Recognition of a UPF0250 protein by a designed antibody fragment

The target was HKO88_09215, a UPF0250 protein from a Xanthomonadales bacterium, and the binder was an antibody Fv. Every structure and binding outcome described here was computed rather than measured.

Target sequence: MASVNPPKNTQNEQETLFEFPCKFPVKAMGRDEKSLEALVTGIVLRHAELWMDEPVTTIPSSSGTYLSVTVTIEATSKPQLDRIYQDLTDCEQVLIAL

Starting heavy and light chains: VH: QVQLVQSGAEVKKPGASVKLSCKASGYTFTSNYVNWVRQAPGQGLEWIGRISMKLGLTSYAQKFQGRATLTADESTSTAYMELSSLRSEDTAVYFCARASSGDDEGLTGYWGQGTLVTVSS VL: DIQMTQSPSSLSASVGDRVTITCRASQSVRALLNWYQQKPGKAPKLLIYAASFLASGVPSRFSGSGSGTDFTLTISSLQPEDFATYYCQQLDSDARTFGQGTKVEIK

Modelled complex:
Amino acid sequence: MASVNPPKNTQNEQETLFEFPCKFPVKAMGRDEKSLEALVTGIVLRHAELWMDEPVTTIPSSSGTYLSVTVTIEATSKPQLDRIYQDLTDCEQVLIAL
Amino acid sequence: QVQLVQSGAEVKKPGASVKLSCKASGYTFTSNYVNWVRQAPGQGLEWIGRISMKLGLTSYAQKFQGRATLTADESTSTAYMELSSLRSEDTAVYFCARASSGDDEGLTGYWGQGTLVTVSS
Amino acid sequence: DIQMTQSPSSLSASVGDRVTITCRASQSVRALLNWYQQKPGKAPKLLIYAASFLASGVPSRFSGSGSGTDFTLTISSLQPEDFATYYCQQLDSDARTFGQGTKVEIK
Repeated sequence: MASVNPPKNTQNEQETLFEFPCKFPVKAMGRDEKSLEALVTGIVLRHAELWMDEPVTTIPSSSGTYLSVTVTIEATSKPQLDRIYQDLTDCEQVLIAL
Repeated sequence: QVQLVQSGAEVKKPGASVKLSCKASGYTFTSNYVNWVRQAPGQGLEWIGRISMKLGLTSYAQKFQGRATLTADESTSTAYMELSSLRSEDTAVYFCARASSGDDEGLTGYWGQGTLVTVSS
Repeated sequence: DIQMTQSPSSLSASVGDRVTITCRASQSVRALLNWYQQKPGKAPKLLIYAASFLASGVPSRFSGSGSGTDFTLTISSLQPEDFATYYCQQLDSDARTFGQGTKVEIK
């Protein structure tokens, strides 16, 4: 019995791995600047509501050069996440969005 | 268009309970929080609590712990708020407000019309 | 729960005035603060979210600033439609408490 090994669209596999709604930690990294936490928070909240009791957190990198801001949301769809990451990517102060 | 349609005005006696409803209409929504806010005559806004429509997760202001109960029926897109042991100071307009996710509508920008609850002997 | 205190409770102003309203939290709420406008008999309308971000469709004469415990809403040039009551609301932690409101009245 030969089994068919169907090719899978990478985006479809990624979409089927997310069971919405879900708890989703949006993380953005940038240089240690006073406004980074507020900026990342505002960008994320434009498109999403905070996951129930999860605080927004900001943690310095081990070297102290960067800050990592985590905003945990109720993610409702892949298009929602795509909009969030696009806006973070467009933000000059954000060096990496994860 | 998203609309939040709330149940009609209620007149209650002290000690009774009231259960208010808030039905979303329009396009189908994914899981979203519904907030409940009240406003006594001539007073400011007072947050009561919120519920996730799909997951049933709730949080309450301390003042309402034990008296308010938020529930949701995802199949009818209806959120409910029950307030027990009513007192005259519970007389207020009760609003539901949707803090939805997604595009620009992820903000708390949709409010129901409000339901007047009058508590009098 | 986090207590939110607005100042002033009311003010009188003329069209064209710059109006400043403050909101103080009893503990840090980071940038998790919204501003609302409410006219009599109406539901509140979101103006500012995350302390400083303008909600869609809100005129640019409105601005917000602050983080931590101290926040400010500014109307740079008051218009006739801006006479209303303004509320802050914190969204940090479990409870999402409102300030007591600031009524902006025509002089």

The site comprised a target helix from E37 to H47, the following loop and strand through T58, and nearby P21 and E74. Initially, the light chain lay along the helix, while the heavy chain met the loop at E49, W51 and M52. Antibody residues are labelled heavy or light and numbered sequentially along each chain; all others belong to the target. Each variant was compared with the parent, the best design up to that point.

Heavy T58R with light F53L gave weaker predicted binding. Light F53 had rested against L39 and G42 on the helix, whereas heavy T58 only grazed M52. Leucine may have covered the helix less well than a flat ring, but the variant could not be placed reliably, and neither mutation could be singled out.

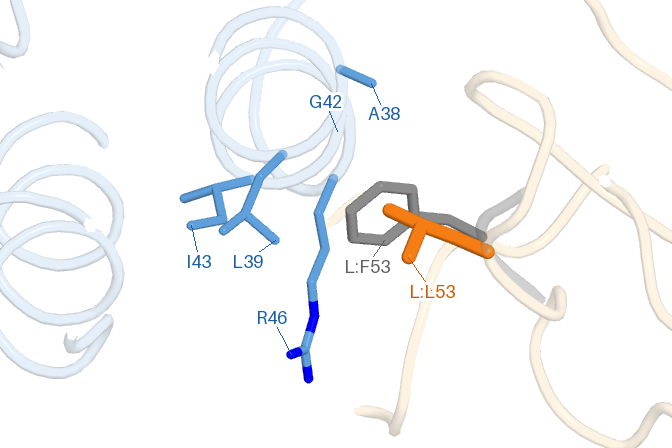
Light F53L is shown near target L39 and G42, with the old side chain gray, the new one orange and target residues blue. Here and below, any dashes link polar atoms that lie close in one sampled model; the text follows the consensus of the predictions, so the two can differ.

Combining heavy Y33N, light L32N and light F53M caused a large predicted loss. Heavy Y33 had packed against E49, M52 and E74 and hydrogen-bonded to the M52 backbone, while light L32 had touched L50 and V56. No dependable complex emerged. Shrinking two contact residues to asparagine while removing the ring on the helix plausibly sacrificed too much nonpolar surface.

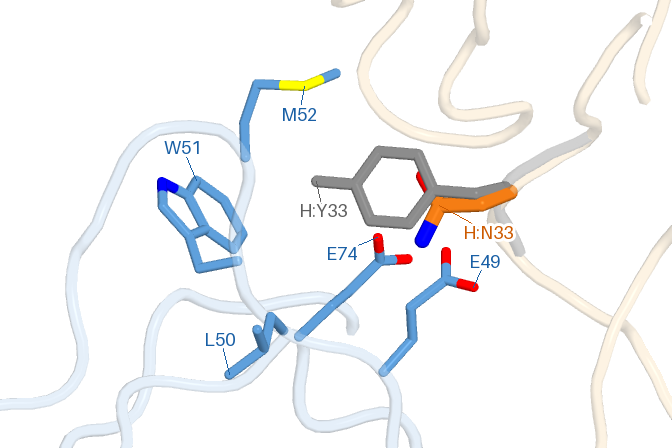
Heavy Y33N is overlaid on the parent's pose near target E49, M52 and E74.

With heavy G102W alone, predicted binding was much weaker. The glycine, in CDR-H3, had only brushed H47 and R83, and the variant's placement was uncertain. Tryptophan may have lacked room, or the loop may have needed a backbone shape that glycine permits.

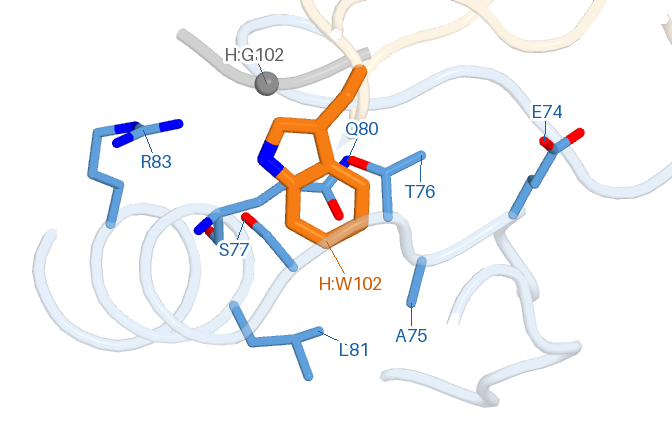
Heavy G102W is overlaid on the parent's pose near target Q80, L81 and R83.

Light D92Y produced a large predicted gain and was carried forward. The aspartate had made no lasting contact, whereas the tyrosine packed on P55. Aromatic faces pair well with proline rings, and removing a negative charge near an acidic target loop may also have helped. The gain came despite the loss of heavy Y33's hydrogen bond to the M52 backbone.

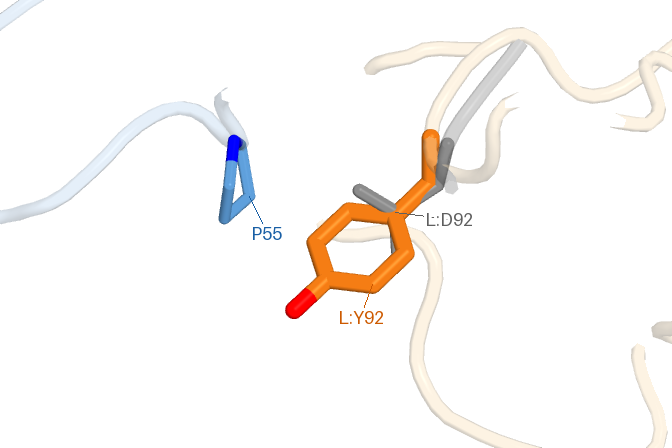
Light D92Y is shown beside target P55.

Predicted binding was weaker with heavy L55V, heavy S59R and light D94W together. The shorter heavy V55 kept P21 but no longer reached W51, and heavy R59, like the serine, scarcely met M52. Light W94 packed on M52, relieving a like-charge pairing with D53 but giving up a hydrogen bond to its backbone. The binder shifted: heavy L57 left W51 and M52, and heavy S52 lost its bond to E74. These losses apparently outweighed new contacts with R46 and E49.

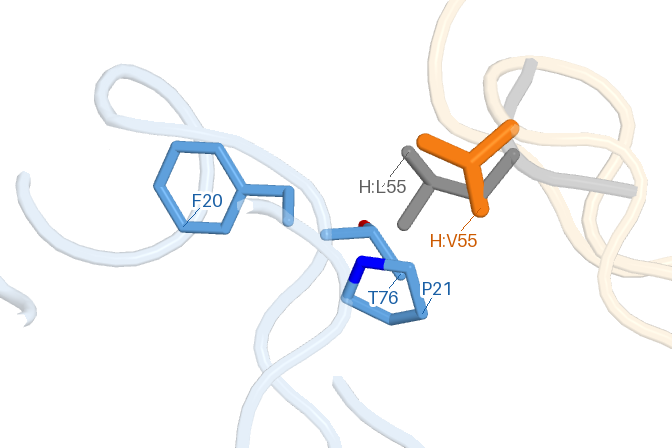
Heavy L55V is shown near target F20, P21 and T76, with the parent overlaid on the variant's pose.

Heavy Y33F, heavy R50Y and light F53S together brought a large predicted loss. The changes removed the hydroxyl through which heavy Y33 could bond to E74, the arginine that paired with E49 and bonded to the L50 backbone, and the ring on the helix. Without a trustworthy pose, their contributions could not be separated.

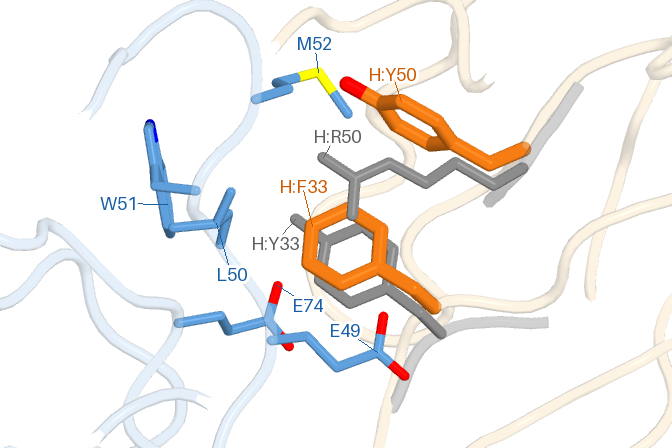
Heavy Y33F and R50Y are overlaid on the parent's pose near target E49, L50 and E74.

Light F53G on its own weakened predicted binding. Packing on L39 and G42 vanished, and light Y49 lost L45, although heavy L107 gained R46. Because target G42 has no side chain, it leaves a shallow patch that a ring can cover. This variant isolated the value of the phenylalanine and suggested that its removal had contributed to the earlier losses.

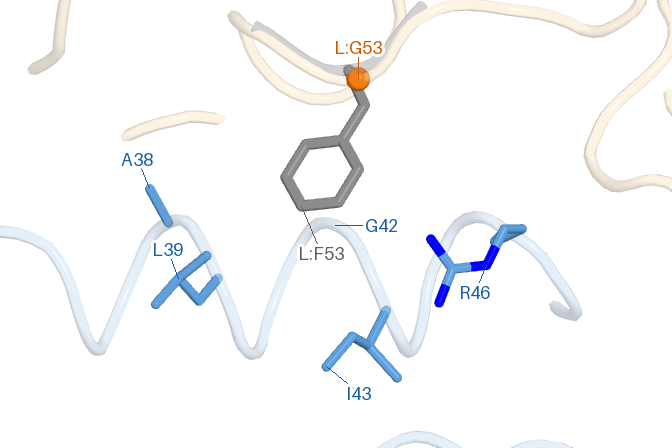
Light F53G is shown against target A38, L39 and G42.

Heavy N32K also led to a predicted loss. The asparagine had hydrogen-bonded to E74, but the lysine packed on T76 and formed no salt bridge with the glutamate. A short, well-placed donor seemed to serve E74 better than a long side chain of complementary charge.

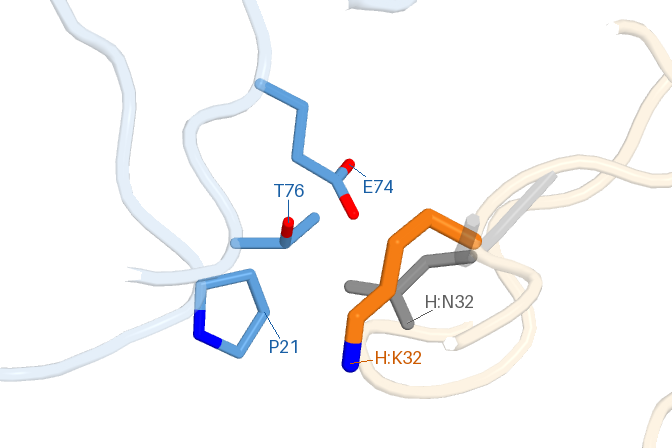
Heavy N32K is shown among target P21, E74 and T76.

When heavy S52L was paired with light A31Y, predicted binding was much stronger, and this variant became the parent. Heavy L52 traded a hydrogen bond to E74 for packing on W51 and E74. Light Y31 extended the alanine's contact with A38 to include E37, on which light R30 stopped packing. E74 lost its bond from heavy Y33, which now reached the L50 backbone, but gained bonds from heavy S31 and the heavy N32 backbone. Both larger side chains probably filled spare space, though their shares of the gain were unresolved.

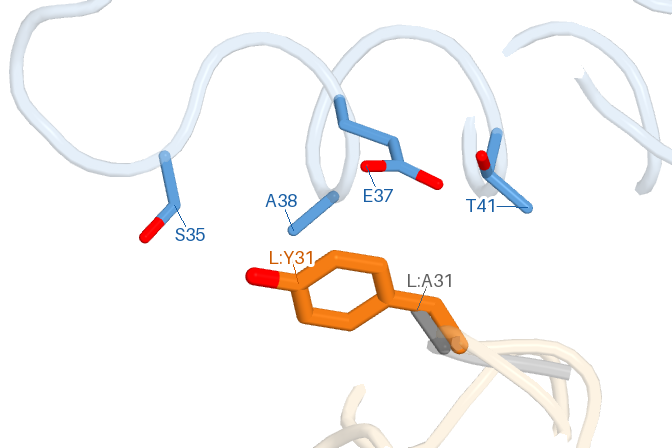
Light A31Y is shown beside target E37, A38 and T41.

A large predicted loss followed heavy N32I, heavy L52A and light Y49F. Heavy I32 packed on P21 and E74 but lacked the asparagine's hydrogen bonds, and heavy A52 no longer reached W51. Heavy S31 also let go of E74, while heavy Y33 switched back to it from the L50 backbone. Light F49 retained the tyrosine's packing on G42, L45 and R46, making the heavy mutations the likelier cause.

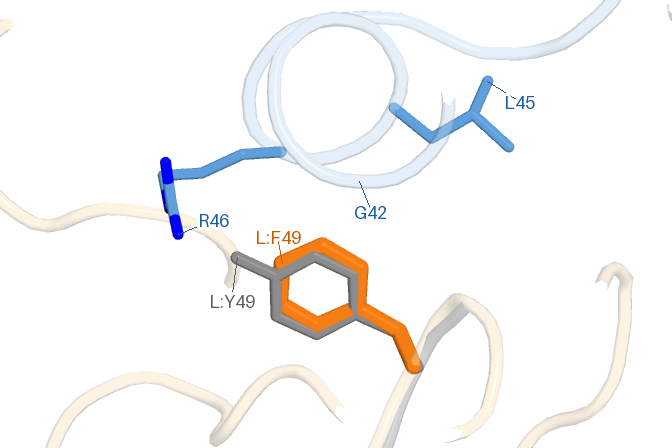
Light Y49F is shown against target G42, L45 and R46.

Heavy D103Y with heavy E105I made predicted binding much weaker. Both acidic residues had lightly touched R46, and heavy D103 also skimmed H47. Those sparse contacts did not explain the result, and the new pose was unreliable. The acids may have supported the shape of CDR-H3 or complemented the nearby positive charge.

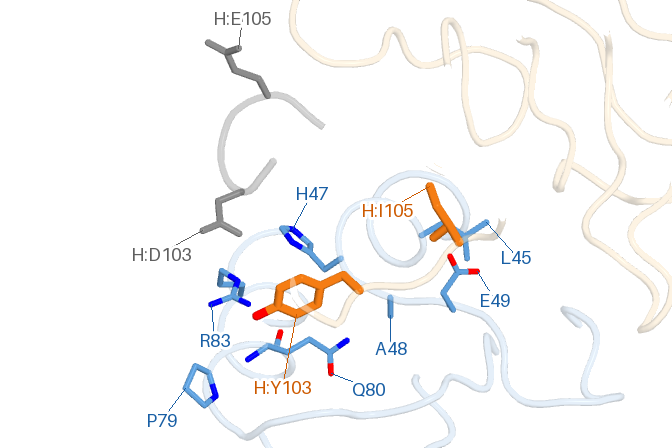
Heavy D103Y and E105I are overlaid on the parent's pose near target H47, E49 and R83.

The single mutation light R30F carried a large predicted loss. The arginine had formed a salt bridge with E37, packed on V56, and hydrogen-bonded to T58 and the V56 backbone. Phenylalanine could supply bulk but none of those polar interactions, and no convincing complex was obtained. The arginine thus appeared to anchor the helix and strand together against the binder.

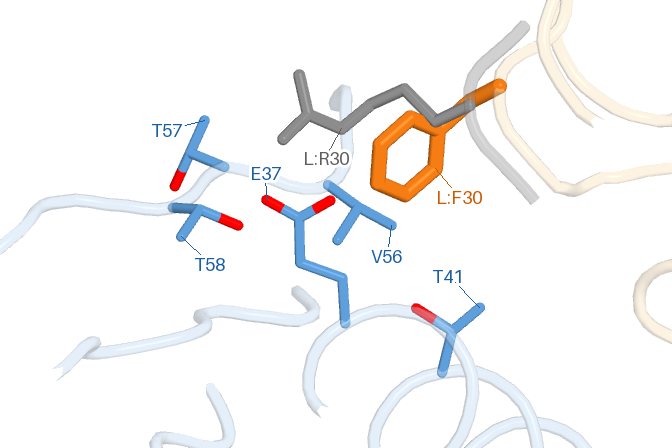
Light R30F is shown near target E37, V56 and T58.

For heavy N32S, heavy D104E and light Y49R, predicted binding was far weaker. The antibody adopted a different pose. Light R49 met F18 and the K23 backbone in place of G42, L45 and R46; heavy S32 left E74 and grazed L98; and heavy E104 brushed K27 instead of R46. Placing arginine opposite R46 may have disfavored the original arrangement, as may shortening the donor to E74.

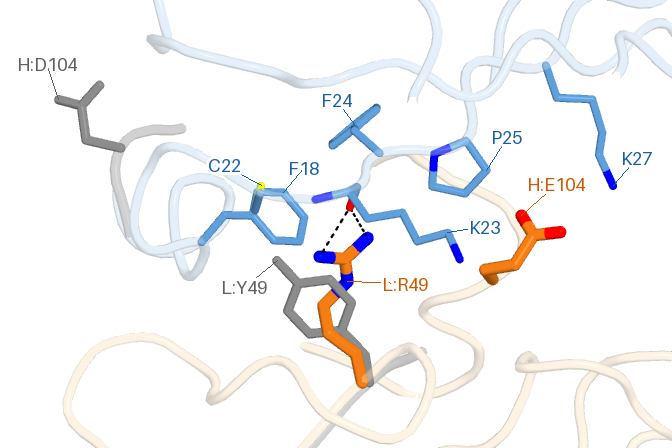
Light Y49R and heavy D104E are shown near target F18, K23 and K27, with the parent overlaid on the variant's pose.

Heavy Y33I, R50V and L57F left predicted binding essentially unchanged, and the parent was retained. Heavy I33 still packed on E49 and E74 but lost M52 and the bonds to the loop backbone. Heavy V50 touched M52 as the arginine had, while heavy F57 kept M52 and lost W51. New contacts from heavy L52 to M52, and from heavy L107 to H47 and the R46 backbone, may have compensated. In this setting, neither heavy Y33 nor heavy R50 was indispensable.

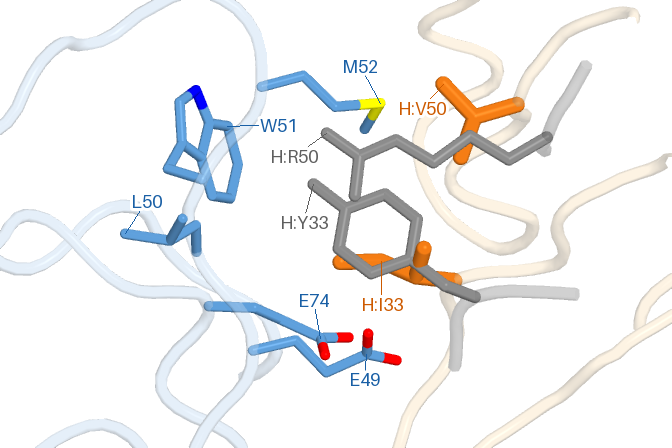
Heavy Y33I and R50V are shown near target E49, M52 and E74.

Heavy Y33Q, L55Q and G106P yielded a predicted gain and were kept. Heavy Q33 gave up M52 but preserved packing on E49 and E74 and the bond to the L50 backbone, adding a bond to E74. Heavy Q55 still lay against W51 and now bonded to the P21 backbone. Heavy P106 packed on R46, which the glycine had hardly reached, and may have stiffened the loop. Heavy R50 and L107 gained bonds to the L50 and R46 backbones, respectively, although light Y92 lost P55 and light D94 stopped packing on D53. The benefit could not be assigned to one mutation.

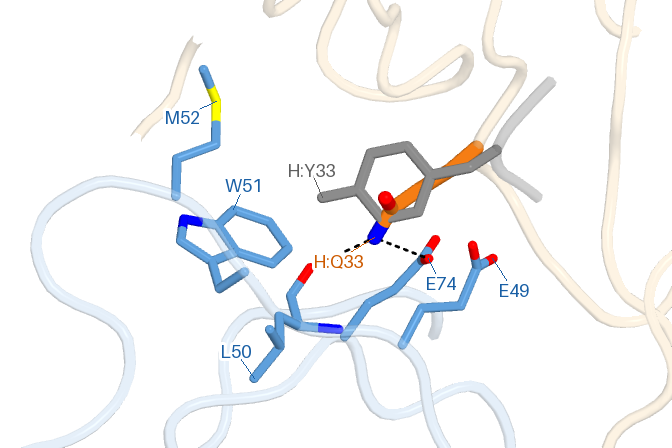
Heavy Y33Q is shown among target E49, L50 and E74.

This variant was the best overall, with a confidently modelled interface and much stronger predicted binding than the starting antibody. It carried heavy Y33Q, S52L, L55Q and G106P, together with light A31Y and D92Y.

Final heavy and light chains: VH: QVQLVQSGAEVKKPGASVKLSCKASGYTFTSNQVNWVRQAPGQGLEWIGRILMKQGLTSYAQKFQGRATLTADESTSTAYMELSSLRSEDTAVYFCARASSGDDEPLTGYWGQGTLVTVSS VL: DIQMTQSPSSLSASVGDRVTITCRASQSVRYLLNWYQQKPGKAPKLLIYAASFLASGVPSRFSGSGSGTDFTLTISSLQPEDFATYYCQQLYSDARTFGQGTKVEIK

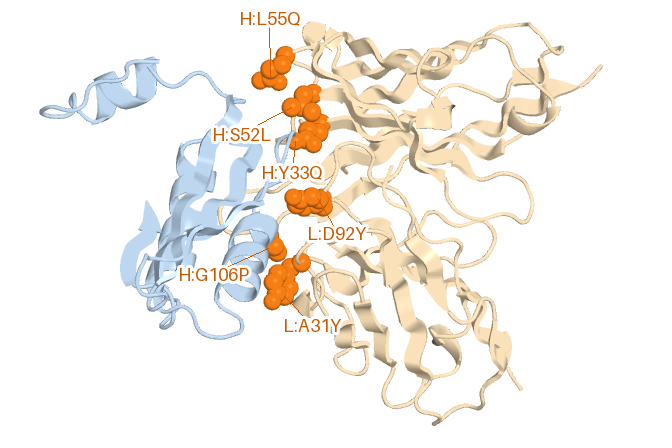
The final complex is shown with the target pale blue, the binder pale orange and side chains that differ from the start as orange spheres.

On the helix side, the predictions favored arginine at light 30 to engage E37 and the V56 backbone, with aromatic rings at light 31, 49 and 53 covering the surface from E37 to R46. Tyrosine was preferred to aspartate at light 92, although its contact with P55 did not persist. On the loop side, they favored neutral hydrogen-bond donors, asparagine at heavy 32 and glutamine at heavy 33, facing E74 and the L50 backbone. Heavy 52, 55 and 57 were best served by side chains long enough to pack on W51 or M52, and proline at heavy 106 suited R46, though this evidence came from combined mutations. The predictions argued against removing the light R30 charge or the light F53 ring, replacing heavy N32, and introducing bulky hydrophobic residues into the glycine-rich, acidic stretch of CDR-H3 at heavy 102, 103 and 105.